User: The target is a fibronectin type-III domain-containing protein from Marinifilum: MKNHWTIISKYMLLILMVCNFSSCDNDDTKELEVEIILNKVSYLEFYDSERYQFSWDVESEEHHDFKYSLLLGTTGDNLEVKAKNLEQKYYDVKELEVGTTYYWQVEVIHRGITKKSHISVYKVYDVNDNSLR

The starting design is a 75-residue minibinder: QIVEEIELKKVESDDENVERYKLLFVAKKEMEDGSILPFNTHFRFKLKKSDDLEDELIKMVKKLQEFFEEEVENQ

The predicted pose of the binder on its target:
Amino acid sequence: MKNHWTIISKYMLLILMVCNFSSCDNDDTKELEVEIILNKVSYLEFYDSERYQFSWDVESEEHHDFKYSLLLGTTGDNLEVKAKNLEQKYYDVKELEVGTTYYWQVEVIHRGITKKSHISVYKVYDVNDNSLR
Amino acid sequence: QIVEEIELKKVESDDENVERYKLLFVAKKEMEDGSILPFNTHFRFKLKKSDDLEDELIKMVKKLQEFFEEEVENQ
């Protein structure tokens, strides 16, 4: 009787082991754990030139060598790459049209994984006595 | 008040009788989908030098703030 009970218990354990589920190799693409902070646009004016400095910060628990792209457009749904593969957290744009609304955002890139910031809006006006131009 | 930041700076002028300014407004608008849309806008303007300059500057800033707030609301 001891051998039969031992054999039955062994087979019940084997049945439980055979009923294991297939392990899905869950290769979740990890989002970049960063916060992207878009700064106010700096407008710099010199005698014969002007520039608009777009800048941002990135907060991350882990330090990485990020790359950046600046996207810029005149509509909120069609931003184009203005600068890419940036190593610094700023980019100077020399010409913006006065009175035009610009939409911009930053894409942070690390090892082929990207994250886009929110979109920010920028505009510059010239003011005359009776009109905005 | 929807304006979060106002920055007024005097800039170099090529006319000794005129002051030049750049004025920045910053605001945020919550969109219908709950997302936040930040706005910043620079205004470039000139005022004649006079005893009334400070009063005219305050008037201009208030006018431009109202204009900016209306633009943000209409986005």
């Amino acid at each position: 009787m001891k051998n039969h009970w031992t054999i039955i218990s062994k087979y019940m354990l084997l049945i439980l082991m055979v009923c294991n589920f297939s392990s899905c190799d869950n290769d979740d693409t990890k989002e970049l754990e960063v916060e992207i902070i878009l700064n106010k646009v700096s407008y710099l004016e010199f005698y014969d030139s002007e520039r608009y400095q777009f800048s941002w910060d990135v907060e991350s628990e882990e330090h990485h060598d990020f790359k950046y792209s600046l996207l810029l457009g005149t509509t909120g749904d069609n931003l184009e790459v203005k600068a890419k593969n940036l190593e610094q957290k700023y980019y100077d744009v020399k010409e913006l049209e006065v009175g035009t609304t610009y939409y911009w955002q930053v894409e942070v890139i690390h090892r082929g994984i990207t994250k886009k910031s929110h979109i920010s809006v920028y505009k510059v006006y010239d003011v005359n006595d009776n009109s905005l131009r | 008040q929807i304006v979060e930041e106002i920055e007024l700076k005097k800039v170099e002028s090529d006319d000794e009788n005129v002051e030049r300014y750049k004025l920045l407004f910053v605001a945020k608008k919550e969109m219908e989908d709950g997302s936040i849309l930040p706005f910043n806008t620079h205004f470039r303007f000139k005022l004649k030098k006079s005893d009334d300059l400070e009063d005219e500057l305050i008037k201009m800033v208030k006018k431009l703030q109202e204009f900016f707030e209306e633009e943000v609301e209409n986005q």

Where do they meet?

Reply: The binder's third strand pairs with the target strand running from V121 to V127. Its first two strands reach target K40, Y43 and E45, and its helix lies against target Y125, V127 and L132. All structures and binding changes are computed, not measured, reflecting how a structure prediction model judges each variant's interface.

User: What do F39V and N40Q do? In that third strand, F39 touches target V121, while N40 meets target K40 and Y122 and bonds to V41's backbone.

Reply: The mutant outperforms the start in silico and becomes the running best. V39 still touches target V121, and Q40 adds a hydrogen bond to target N39's backbone but leaves Y122. Glutamine's longer reach may help, though the replacements can't be credited separately.

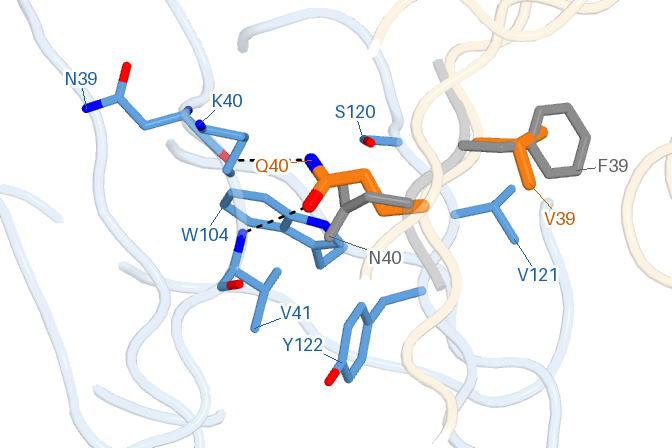
N40Q and F39V near target N39, K40, V41 and V121, with old side chains gray, new ones orange and target residues blue. In every panel, a dashed line is a polar contact in that particular model; the discussion ignores those that don't recur across predictions.

User: And L37R with K63R? L37 rests against target V121, and K63, in the helix, grazes target R133.

Reply: A much weaker binder is expected. R63 bonds to the backbone of target D126, V127 and D129, but the binder moves and its E7 and L24 lose target K40. Charge beside the nonpolar V121 may be costly, or R63 may pull the binder askew.

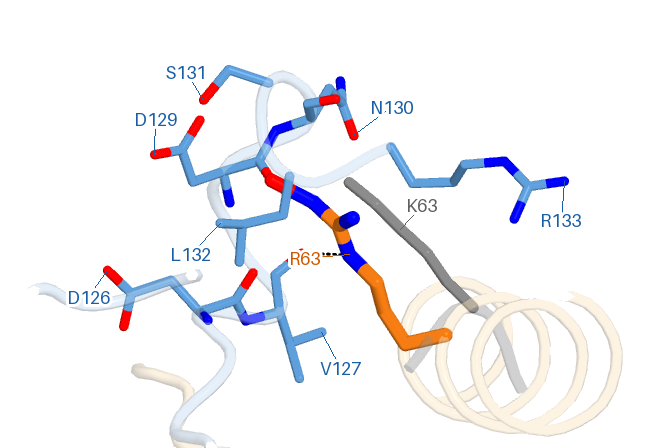
K63R near target D126, V127 and D129, with the old binder overlaid on the new pose.

User: What about K22L and M60Q? Second-strand K22 touches target Y43 and bonds to its backbone; helical M60 touches target V127.

Reply: This pair is computed to be favorable, so the running best now carries F39V, N40Q, K22L and M60Q. L22 keeps the Y43 contact without the bond, and Q60 only brushes V127. Leucine may suit the aromatic ring better, but neither replacement is isolated.

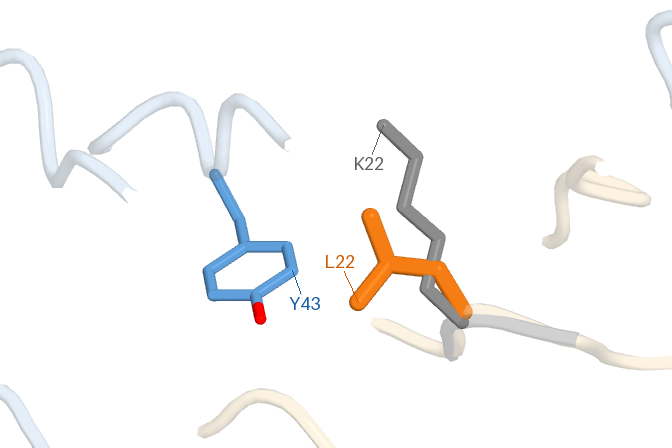
K22L beside target Y43, with the old binder overlaid on the new pose.

User: Next come V3T, at a loop position with no lasting target contact, and Q40D, where glutamine bonds to target N39 and V41.

Reply: The mutant ties in silico and is not kept. D40 loses the N39 bond but retains V41 and the strand pairing, suggesting that the extra bond is dispensable.

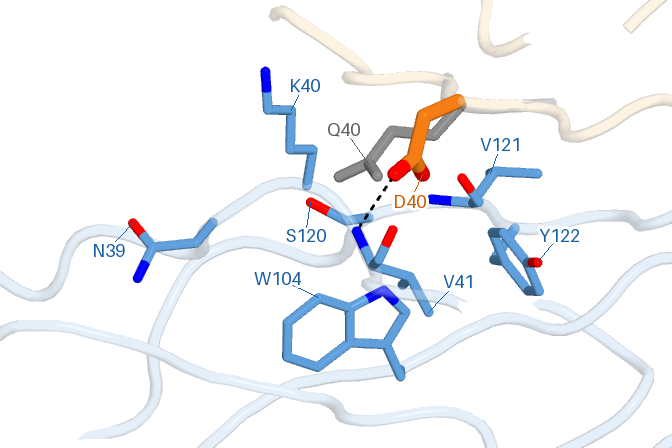
Q40D near target N39, K40 and V41.

User: How about E4Q and F43E? E4 sits off the interface, and third-strand F43 lies against target Y125 and V127.

Reply: They are computed to be strongly unfavorable. E43 keeps Y125 but loses V127, and the binder repositions. The likely cause is a carboxylate replacing an aromatic ring on a hydrophobic patch.

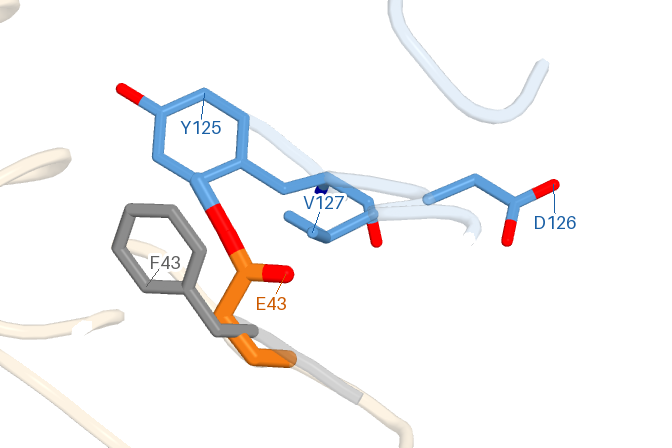
F43E beside target Y125, D126 and V127.

User: And E4K with F67M? From the helix, F67 touches target Y125 and L132.

Reply: Predicted binding holds level, and the running best stays. M67 keeps Y125 and gives up L132, so a flexible nonpolar side chain seems adequate. Tolerance at position 4 also points to F43E as the previous mutant's problem.

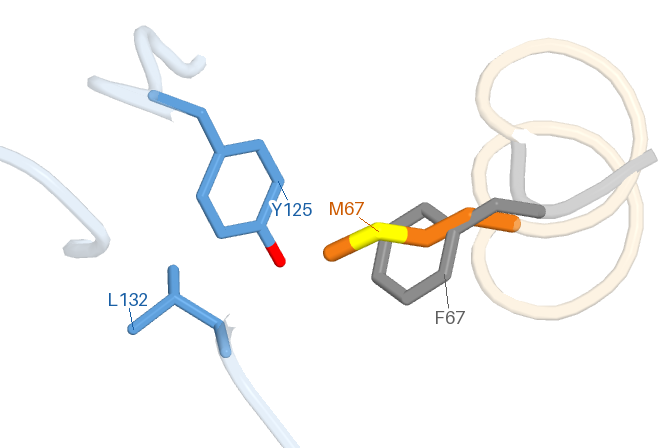
F67M near target Y125 and L132.

User: What of E5D and K10S, in the first strand? E5 forms a salt bridge with target K40; K10 has no regular partner.

Reply: The pair is computed to be neutral. D5 preserves the bridge, so the shorter acid apparently reaches far enough, and S10 stays uninvolved.

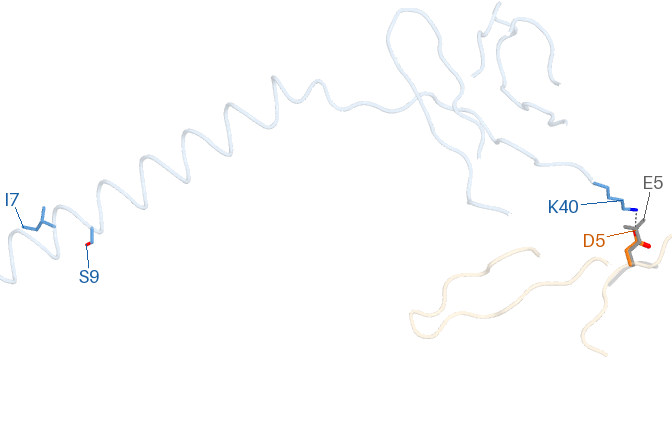
E5D near target K40.

User: Then L8Y and K10E? L8 only skims target W5 and T6.

Reply: Neither a stronger nor a weaker binder is expected. Neither new residue holds a target contact, which suggests these positions are peripheral.

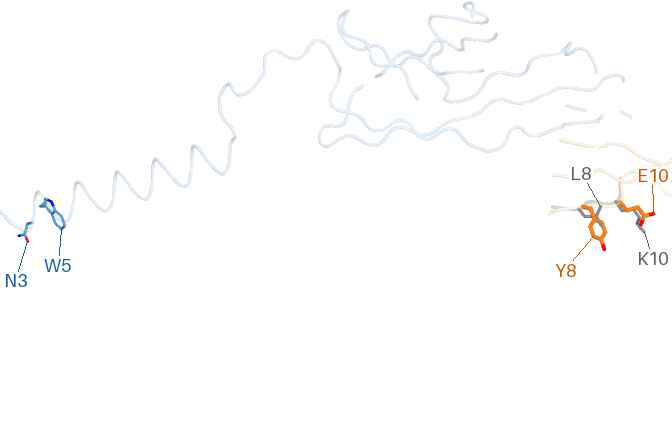
L8Y and K10E, with target N3 and W5.

User: What happens with K9S and E71Y? K9 grazes target W5, while helical E71 makes a salt bridge with target K123 and a hydrogen bond with Y125.

Reply: The mutant matches the running best in silico. S9 has no partner, and Y71 leans on K123 and bonds to target T101. These contacts may offset the lost ones, or the bridge may matter little.

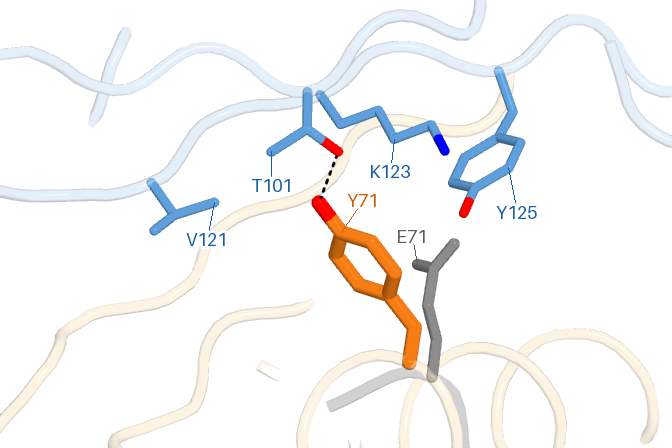
E71Y among target T101, K123 and Y125.

User: And E5Y with L24M? Both E5 and second-strand L24 touch target K40.

Reply: Again the computed effect is neutral. Y5 and M24 both contact K40, although the salt bridges from binder positions 5 and 7 disappear. Nonpolar contact with the lysine's long chain may suffice.

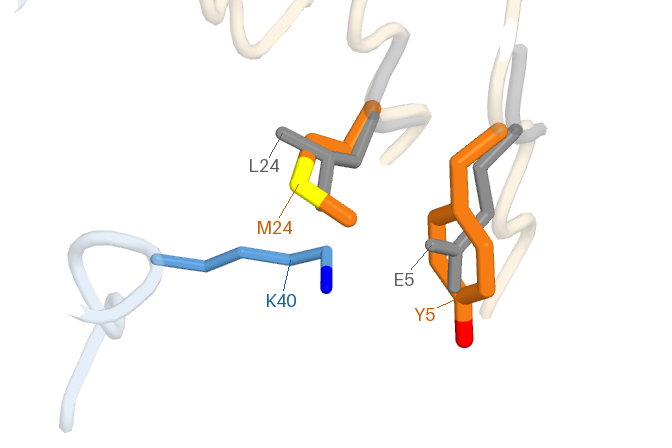
E5Y and L24M around target K40, with the old binder overlaid on the new pose.

User: How do E16P and E71D fare? E16 is in a loop clear of the target, and E71 engages target K123 and Y125.

Reply: Expected binding is about the same. P16 stays clear, and D71 keeps the salt bridge and hydrogen bond, so either acid seems to serve.

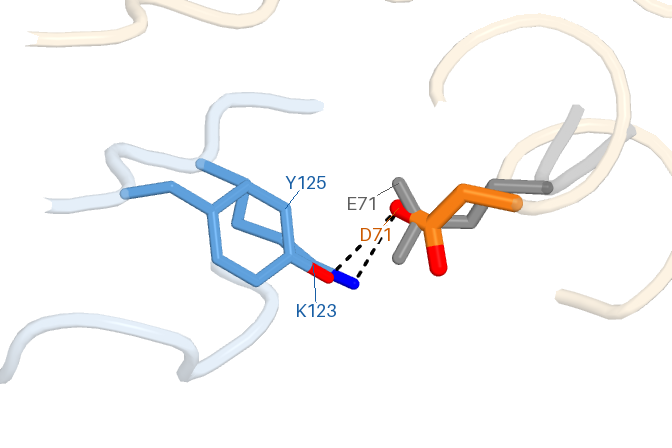
E71D with target K123 and Y125.

User: What about L24Q and T41V? L24 touches target K40, and third-strand T41 touches target K123 and Y125.

Reply: This mutant underperforms by a wide margin in silico. The binder's V41 keeps only Y125, the placement changes, and positions 5, 7, 24 and 26 lose contacts with target K40. A polar residue at 24 or the missing hydroxyl at 41 could be responsible.

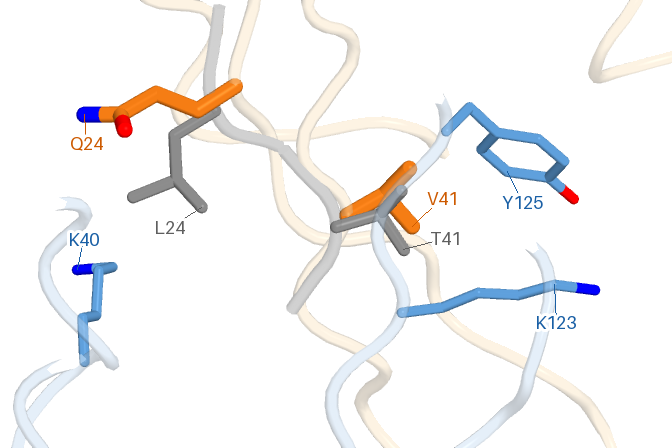
T41V and L24Q near target K40, K123 and Y125.

User: Suppose E71D comes with V39I, where valine touches target V121?

Reply: The mutant draws level in silico. D71 behaves as before, and I39 keeps V121, so its extra carbon appears to add nothing.

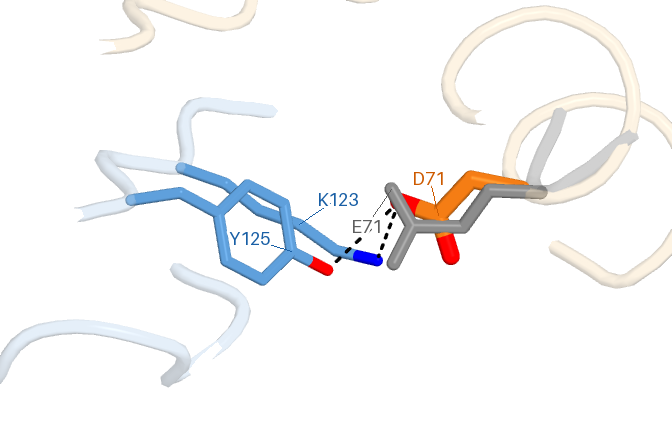
E71D beside target K123 and Y125.

User: And the charge reversals K9E and E70K? K9 skims target W5, and helical E70 has no stable target contact.

Reply: They are computed to make no real difference. Neither new side chain engages the target, which probably explains the tolerance.

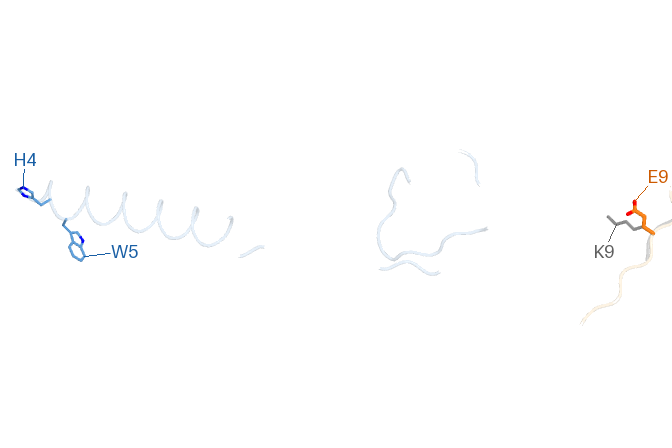
K9E near target H4 and W5.

User: What do K9V and P38E do? Early in the third strand, P38 sits against target H118 and S120 and bonds to S120 and V121.

Reply: A weaker binder is expected. E38 retains only the V121 backbone pairing, V9 has no partner, and the binder shifts, losing contacts with target K40. Since position 9 tolerates serine and glutamate, losing proline's compact, rigid ring is the likelier cause.

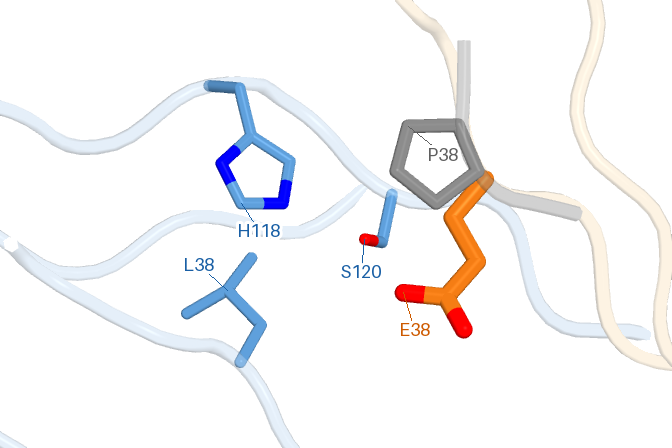
P38E near target H118 and S120, with the old binder overlaid on the new pose.

User: And L8F with L24V? L8 brushes target W5 and T6, and L24 touches target K40.

Reply: The combination is computed to be highly unfavorable. Neither new residue holds a contact, and the binder settles differently. Tyrosine is tolerated at 8, so suspicion falls on the short, branched V24. Contacts don't fully explain this, since L24 also loses K40 in some neutral mutants.

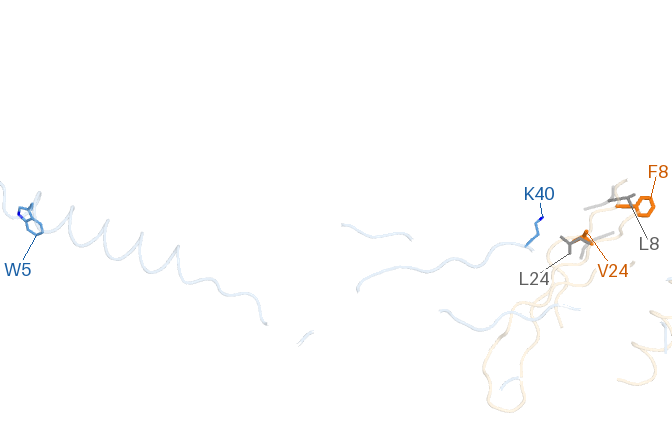
L8F and L24V, with target W5 and K40.

User: Which design is best overall, and what does this target want?

Reply: The best carries K22L, F39V, N40Q and M60Q, and outperforms the start in silico with a confidently predicted interface: QIVEEIELKKVESDDENVERYLLLFVAKKEMEDGSILPVQTHFRFKLKKSDDLEDELIKQVKKLQEFFEEEVENQ

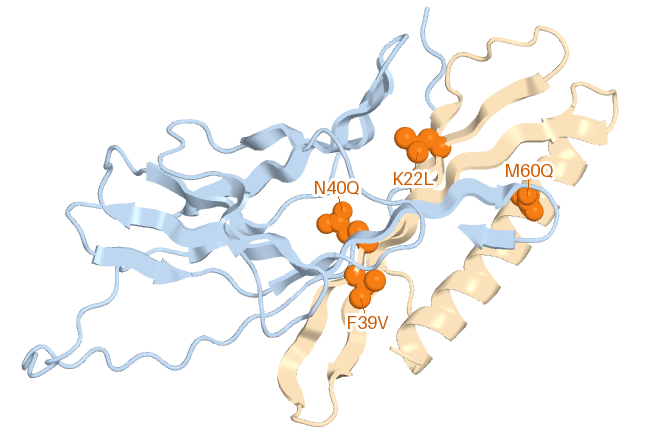
The final complex, with the target pale blue, the binder pale orange and side chains that differ from the start as orange spheres.

The predictions favor a binder strand at positions 38 to 44 paired with target V121 to V127. Along it, they favor proline at 38, valine or isoleucine at 39, glutamine or aspartate at 40, and phenylalanine at 43 against target Y125 and V127. Binder H42 and R44, never replaced, add bonds to target Y122, E50 and D126.

Alongside, they favor leucine at 22 by target Y43, and leucine or methionine at 24 by target K40. Position 67 accepts phenylalanine or methionine, while 5 and 71 accept either acid or tyrosine. They argue against glutamate at 38 or 43, glutamine or valine at 24, arginines at 37 and 63, and valine at 41, though each is seen only alongside another replacement.